Shaping a Minibinder to a Neisseriaceae Thioesterase Domain Protein

A surface that mixes greasy side chains with polar and charged ones poses a double problem. A binder must cover the nonpolar patches closely while compensating the polar groups for the water it displaces. The site considered here, on a thioesterase domain-containing protein from Neisseriaceae, was such a surface, formed largely by helices and neighboring loops.

The target sequence was: MTEPVNLVVYEALKNHYVHLPHCKILNLQFEHTIHRSPTLSVGWREDLMGNSSNQVIHGGVITTLVDVASATAVAAHLPEFETLATLDMRIDYLHAATPKQRIYATSDCYRLSGQVAFVHTTCYHDNQIDHPIALGMATFMRTPIPAHLKAYIHKELAL

The starting design, a minibinder of 69 residues, was: SRPRKASILFPATDDEIDYYFEDLRNNQPVSSVSPDEGIYIKDGRYLFRVRSIEDDGQKYILILVEELD

Predicted complex (target, then binder):
């Protein structure tokens, strides 16, 4: 139970995410996945949009990191691809992020129930997961590929 | 035996598709090149074929993935 349920789906989703504009703007990195819990990171950059001379991390950085890490954690538990839409997300900010340091997010999908997935995310610097700067809770709606599209993909495109 | 192939489907607008494919071409050695044939990307043990499709007026980015030996 250390690898994603469907490794092929998982790797394809990770490949897709690196090409999304918001992931590219932040230069999000996939660090590793251990026991179906991915760790992603974002580096500090003075040139992040909305940045000022006060060195405050833009509010959307942690939100984006948590959202992508959480979705990746859900994907690690899926036997086949499903579309994920964020239903709810709450982030408890515990400490200010330290300027000039990478922010890491480790996510754990702790429940798949019906059409919903539940994820807990811990944000931290370096290897200090026990001293988090933020904690995230997210829920996702799961939607399978529509049957007619699945059939088309199999029939017309040699799958 | 475990699955070795999968498909991933994301809805997208024309502009999002154009951006996505331009980004792929700029960051990958391109081996084939039409939206209808797709762009092939090899990454480790995985071969990805990325293309677009349309269904009932909605366009999608389709990623077909195969695990190689």
């Amino acid at each position: 139970m250390t690898e994603p349920v469907n490794l092929v789906v998982y790797e394809a989703l990770k490949n897709h995410y690196v090409h999304l504009p918001h992931c590219k703007i932040l230069n999000l990195q996939f660090e590793h996945t251990i026991h179906r819990s991915p760790t992603l990171s974002v580096g500090w950059r003075e040139d992040l949009m909305g940045n000022s001379s006060n060195q405050v991390i833009h509010g959307g950085v942690i939100t984006t990191l948590v959202d992508v890490a959480s979705a990746t954690a859900v994907a690690a538990h899926l036997p086949e691809f499903e579309t994920l839409a964020t239903l709810d997300m709450r982030i408890d900010y515990l400490h200010a992020a330290t300027p000039k340091q990478r922010i890491y997010a480790t996510s754990d999908c702790y429940r798949l129930s019906g059409q919903v997935a539940f994820v807990h995310t811990t944000c931290y610097h370096d290897n200090q997961i026990d001293h988090p700067i933020a904690l995230g809770m997210a829920t996702f709606m799961r939607t399978p590929i529509p049957a007619h599209l699945k059939a088309y993909i199999h029939k017309e495109l040699a799958l | 035996s475990r699955p070795r192939k999968a498909s991933i489907l994301f809805p997208a607008t024309d502009d999002e598709i154009d951006y996505y494919f331009e980004d792929l071409r700029n960051n990958q050695p391109v081996s084939s090149v039409s939206p209808d044939e797709g762009i092939y990307i090899k990454d480790g043990r995985y071969l990805f074929r990325v293309r677009s499709i349309e269904d009932d007026g909605q366009k999608y980015i389709l990623i077909l993935v195969e695990e190689l030996d």

All structures, and all judgments of whether binding rose, fell or held steady, came from computation rather than measurement. Each round made changes to the template, meaning the best design up to that point.

In the first round, the binder was altered by A6L/I8V/N27K/L62I, and its predicted grip on the target was greatly loosened. In the binder's first strand, Ala6 had rested against target Val8 and Val9, and Ile8 against target Val9, Ala12 and Phe81. Binder Leu62 had met target Ile153, while loop residue Asn27 only grazed target Lys24. The variant could not be placed reliably. Leucine may have crowded the space that alanine occupied, but no single change could be blamed.

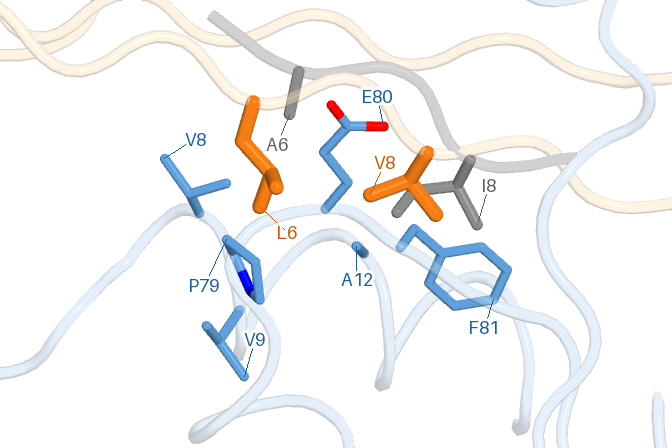
A6L and I8V are shown near target Val8, Val9, Ala12 and Phe81, with old side chains in gray, new ones in orange and target residues in blue. Here and below, any dashes link polar atoms that lie close in one sampled model; the text follows the consensus of the predictions, so the two can differ.

The S7A/F48Y variant was predicted to be a much better binder than the template, and replaced it. In the first strand, Ser7 had only brushed a nonpolar patch, whereas Ala7 settled against target Ile153. In the fourth strand, Tyr48 kept phenylalanine's contact with target Ala12, reached His16 and hydrogen-bonded to Asn15. Each change plausibly matched its surroundings, one removing a hydroxyl from a greasy environment and the other offering one to an amide.

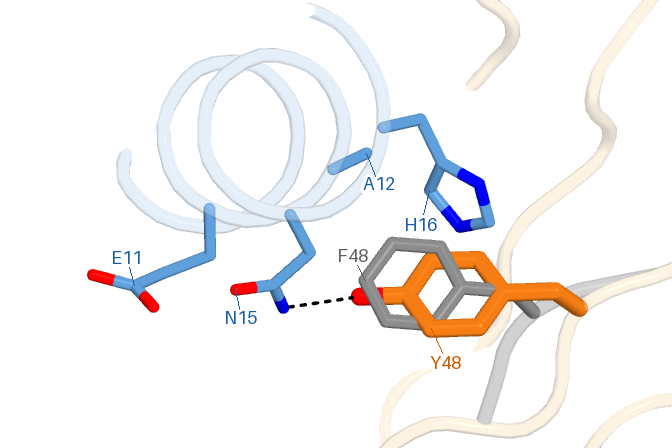
F48Y is shown with target Glu11, Ala12, Asn15 and His16.

I8F/I61F yielded a binder expected to grip the target far less firmly than the template. Binder Ile8 had nestled among target Ala12, Leu13 and Phe81, while Ile61, in the fifth strand, scarcely reached target Leu20. With rings at both positions, no dependable arrangement of the complex emerged. Both changes preserved nonpolar character, so the likelier difficulty was size or shape.

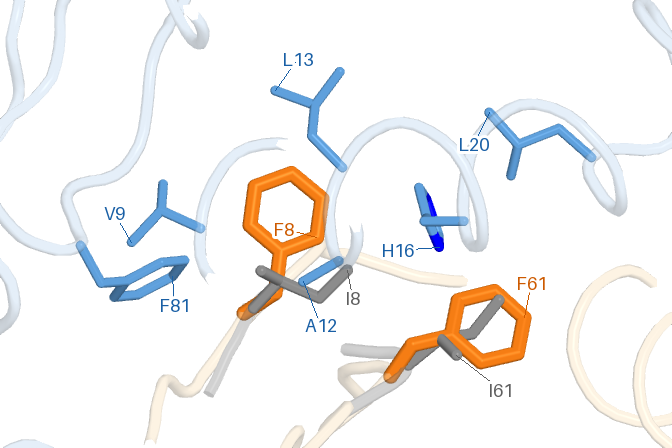
I8F and I61F are shown with target Ala12, Leu13, His16, Leu20 and Phe81.

Introduced into the template, I8Y/F10S/D23Q/I61A produced a large loss in predicted binding. Binder position 8 again received a ring, and position 61 was shortened. Serine replaced the Phe10 ring that had covered target His16, Tyr17 and Leu20, and neutral glutamine replaced Asp23, which had formed a salt bridge from the binder's helix to target Lys24. The variant's position on the target was uncertain, and the cost of each change could not be separated.

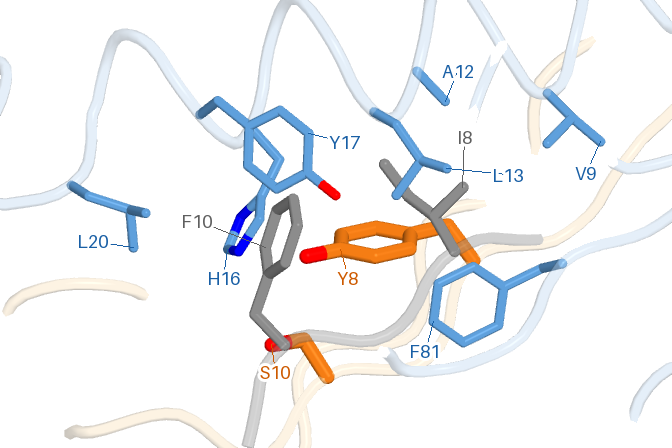
I8Y and F10S are shown with target Ala12, Leu13, His16, Tyr17, Leu20 and Phe81.

The binder was next altered by K5V/Y48Q, which sharply weakened its modelled hold. Binder Lys5 had lain along target Leu157 and hydrogen-bonded to its backbone; valine, short and lacking an amino group, merely grazed target Val8. Binder Gln48 made a hydrogen bond to target His16 but gave up tyrosine's contacts with Ala12 and Asn15. A new polar bond was apparently too little to offset what the two changes removed.

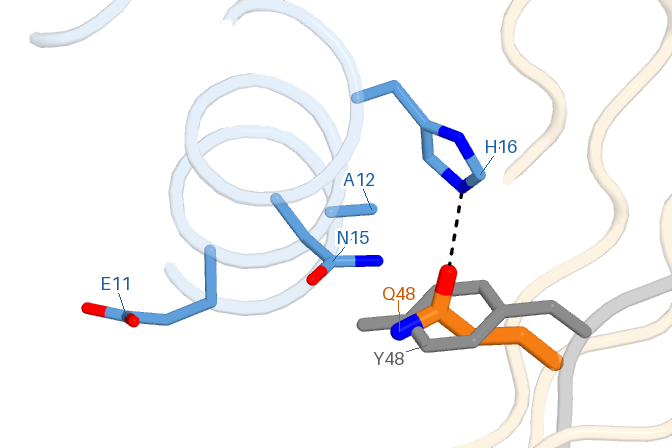
Y48Q is shown with target Glu11, Ala12, Asn15 and His16.

The K5R/A7Q/L9M/L64I variant was computed to be a far worse binder than the template. Binder Lys5 and Leu64 had both touched target Leu157, Ala7 had met Ile153, and Leu9 had met Ile145. No trustworthy model of the new complex resulted. Although most of these changes were conservative, glutamine put a longer, polar side chain where a methyl group had faced isoleucine, making it a plausible but unproven cause.

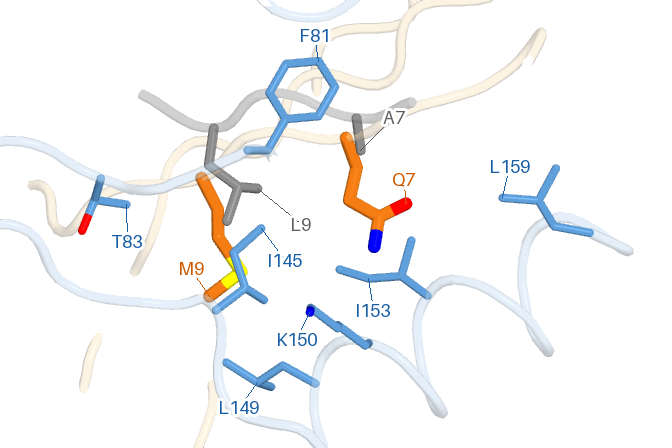
L9M and A7Q are shown with target Phe81, Ile145, Leu149 and Ile153.

A7P/L62V/I63L/L64Y gave a binder predicted to hold the target much less firmly. Binder Ala7 and Leu62 had shared target Ile153, while Ile63 had touched His16 and Leu64 had touched Leu157. The variant found no well-defined placement. Proline lacks the backbone NH used in strand pairing, so it may have disturbed the binder's sheet, though reshaping consecutive residues of the fifth strand could also have done harm.

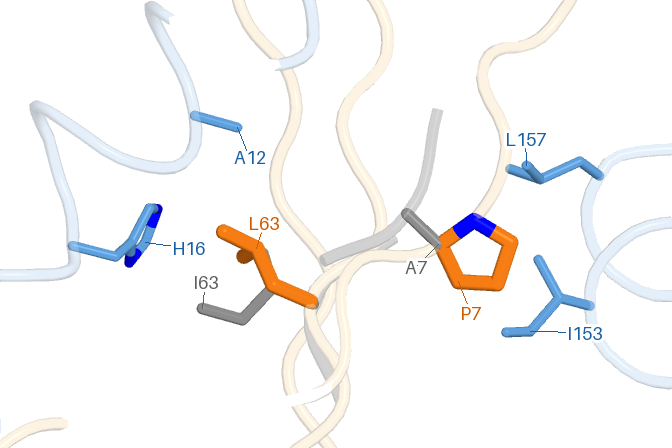
A7P and I63L are shown near target Ala12, His16, Ile153 and Leu157, with the variant laid onto the template's pose.

Placed in the template, F10L/D23E lowered predicted binding. Binder Leu10 retained target Tyr17 but lost the contacts that phenylalanine had made with His16 and Leu20. Binder Glu23 preserved the salt bridge to target Lys24 and also touched His19. Since the charge pair survived, the smaller surface of leucine was the likelier source of the loss.

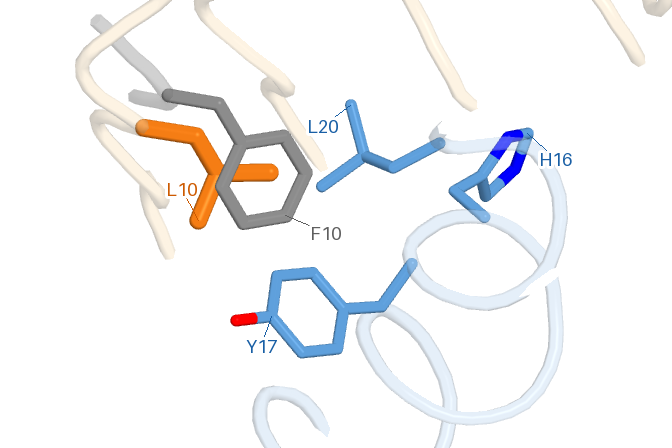
F10L is shown with target His16, Tyr17 and Leu20.

In the ninth round the binder received I8T/D43L/R49I/R51V, and its computed grip slackened greatly. Threonine brought a hydroxyl to the nonpolar seat of binder Ile8. In the fourth strand, the changes removed Arg49's salt bridge to target Glu156 and Arg51's hydrogen bond to target Tyr152; loop residue Asp43 had hardly reached target Asn15. The complex could not be modelled with confidence. Polarity had been added at a greasy site and removed at polar ones, and either might have been costly.

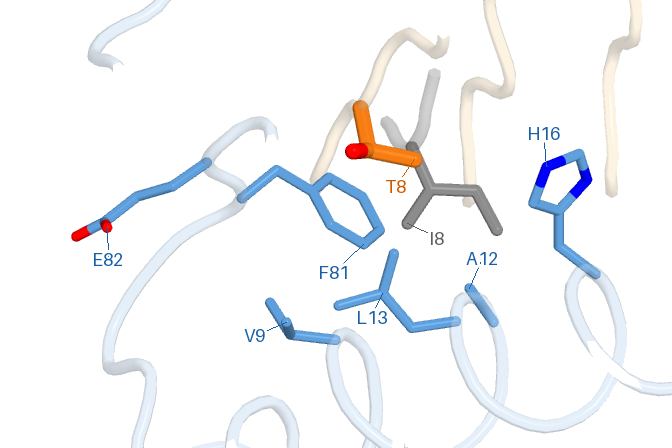
I8T is shown with target Val9, Ala12, Leu13 and Phe81.

The I8V/L64F variant was predicted to bind about as well as the template, which was retained. Binder Val8 kept target Ala12 and Phe81 and exchanged Leu13 for Val9. Binder Phe64 spread beyond target Leu157 to Ile153 and Glu156, and Tyr48 picked up target Glu11. The extra contacts brought no net benefit, unless they masked a cost of valine. The result also suggested that I8V alone did not explain the first round.

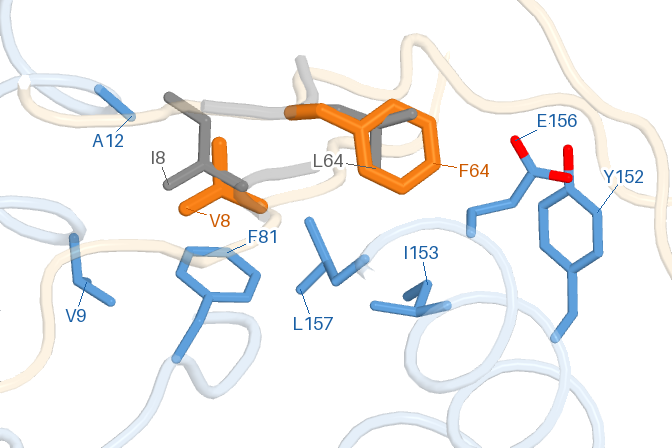
I8V and L64F are shown with target Val9, Ala12, Phe81, Ile153, Glu156 and Leu157.

L9I/F10L/E16L/Y20F yielded a binder expected to grip less firmly than the template. Binder Ile9 still met target Ile145, and Leu16, in the helix, still met target Pro21. Binder Leu10, however, made only glancing contact with target Leu20. Without its hydroxyl, binder Phe20 touched target His16 but could not hydrogen-bond to it as tyrosine had. The lost bond and the thinner coverage at position 10 were both reasonable explanations.

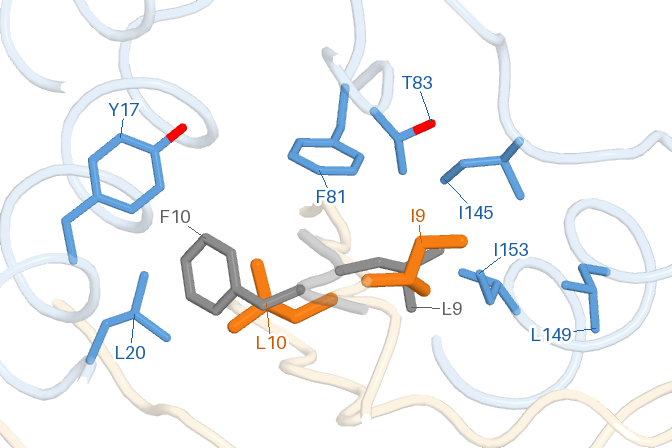
L9I and F10L are shown with target Tyr17, Leu20, Phe81 and Ile145.

Introduced into the template, G38F/S52P/V65A/L68E produced a gain in predicted binding and was carried forward. In the third strand, Phe38 reached target Glu156, which glycine had not. Ala65 loosened valine's contacts with target Val8 and Ala12, while positions 52 and 68 made no lasting contact. Elsewhere, binder Arg49 hydrogen-bonded to the backbone of target Glu156, Leu64 touched that residue, and Glu66 met target Leu157, although Ile8 lost target Leu13. The gain may have reflected closer seating against the target's C-terminal helix.

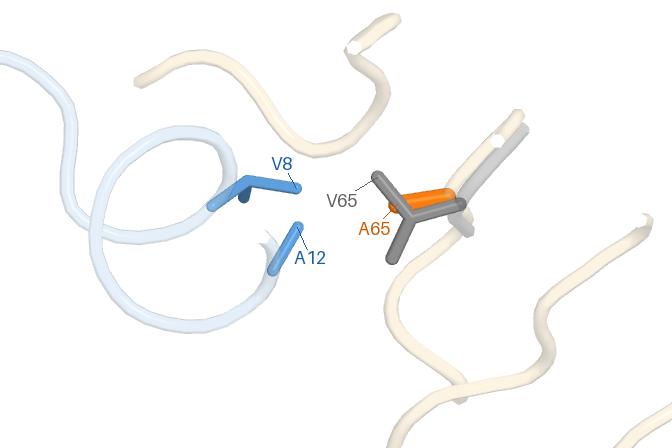
V65A is shown with target Val8 and Ala12.

The binder was then altered by R4Y/Y19E/F38Y/E67T, and its modelled grip was loosened. Binder Tyr4 leaned on target Val8, Tyr38 hydrogen-bonded to target Tyr152 and Glu156, and Thr67 remained marginal. In the helix, Glu19 kept target Pro21 but lost tyrosine's contact with Lys24, despite its complementary charge. Binder Pro3 also left target Asn6. With several other contacts gained, the interface offered no clear explanation for the decline.

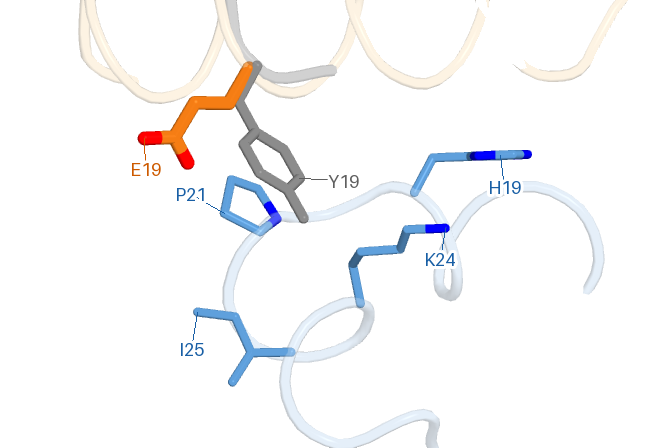
Y19E is shown with target His19, Pro21 and Lys24.

The F10W/F21L/Q28P/I39S variant was predicted to be a better binder and became the template. Binder Trp10 kept target His16, Tyr17 and Leu20 and also reached Phe81. The other changed positions had no sustained target contact before or after, so the broad indole ring was the most direct explanation, though effects on the fold could not be excluded. Among other shifts, binder Lys5 gained target Leu159, while Phe38 lost target Glu156.

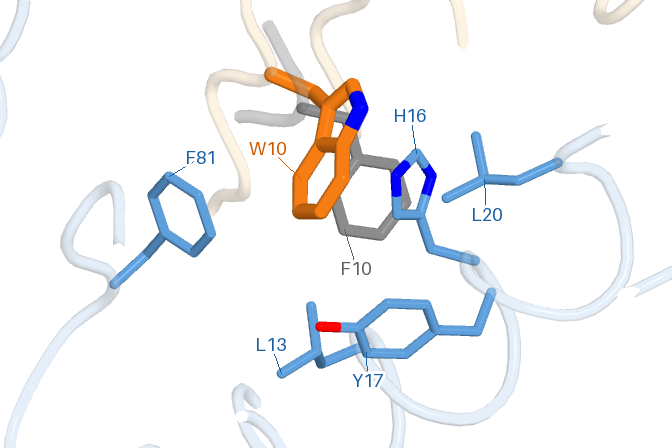
F10W is shown with target Leu13, His16, Tyr17, Leu20 and Phe81.

W10F/Y40F gave a binder computed to grip far less firmly than the template. Binder Phe10 touched target His16 and Phe81 but relinquished Tyr17 and Leu20. In the third strand, Phe40 stayed beside target Asn15 without tyrosine's hydrogen bond. Binder Leu9 and Tyr20 also lost target Leu149 and Leu20, respectively. Because earlier templates had accommodated Phe10, the size of the drop hinted that the Tyr40 hydroxyl mattered too.

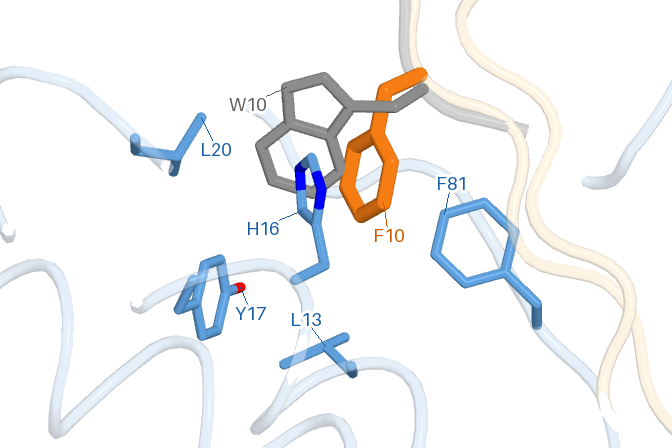
W10F is shown with target Leu13, His16, Tyr17, Leu20 and Phe81.

Made in the template, R4Y/P11H/Y19L/R49K caused a large loss in predicted binding. Binder Tyr4 met target Val8, and Leu19 preserved the contact with target Pro21. However, binder His11 lost proline's contact with target Thr83, and Lys49 did not reproduce arginine's hydrogen bond to the target Glu156 backbone. Binder Trp10 lost target Tyr17 and Phe81, perhaps because its proline neighbor had helped position it, and Pro3 again left target Asn6.

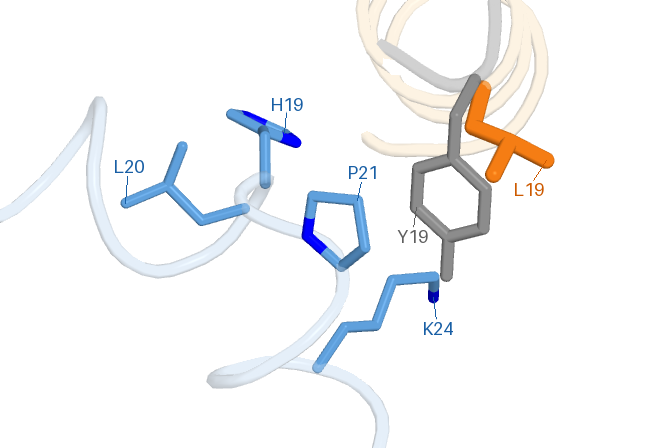
Y19L is shown with target His19, Leu20, Pro21 and Lys24.

The best design was therefore that of the fourteenth round, combining S7A/F48Y, G38F/S52P/V65A/L68E and F10W/F21L/Q28P/I39S. Its interface was modelled with confidence, and it was predicted to bind far better than the starting design.

Its sequence was: SRPRKAAILWPATDDEIDYYLEDLRNNPPVSSVSPDEFSYIKDGRYLYRVRPIEDDGQKYILILAEEED

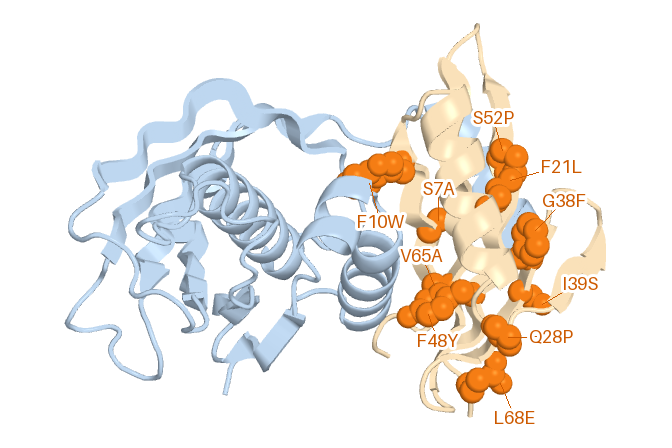
The whole final complex is shown with the target in pale blue, the binder in pale orange and side chains that differ from the start as orange spheres.

The predictions favored a binder whose first strand carried a closely fitted nonpolar core: alanine at positions 6 and 7 against target Val8, Val9 and Ile153, isoleucine or possibly valine at 8 against Ala12 and Phe81, and leucine at 9 against Ile145 and Leu149. Position 10 did best with tryptophan, spanning target His16, Tyr17, Leu20 and Phe81, and binder Leu62 and Leu64 covered target Ile153 and Leu157.

Around this core, the predictions favored binder tyrosines at 20, 40 and 48 facing target His16 and Asn15, an acid at 23 for Lys24, arginines at 49 and 51 for Glu156 and Tyr152, and lysine at 5 for the Leu157 backbone. They disfavored variants that enlarged binder positions 6 to 8, made 7 or 8 polar, shrank 10, replaced Pro11 or removed those polar partners. Because changes always came in groups, these preferences remained inferences about individual positions.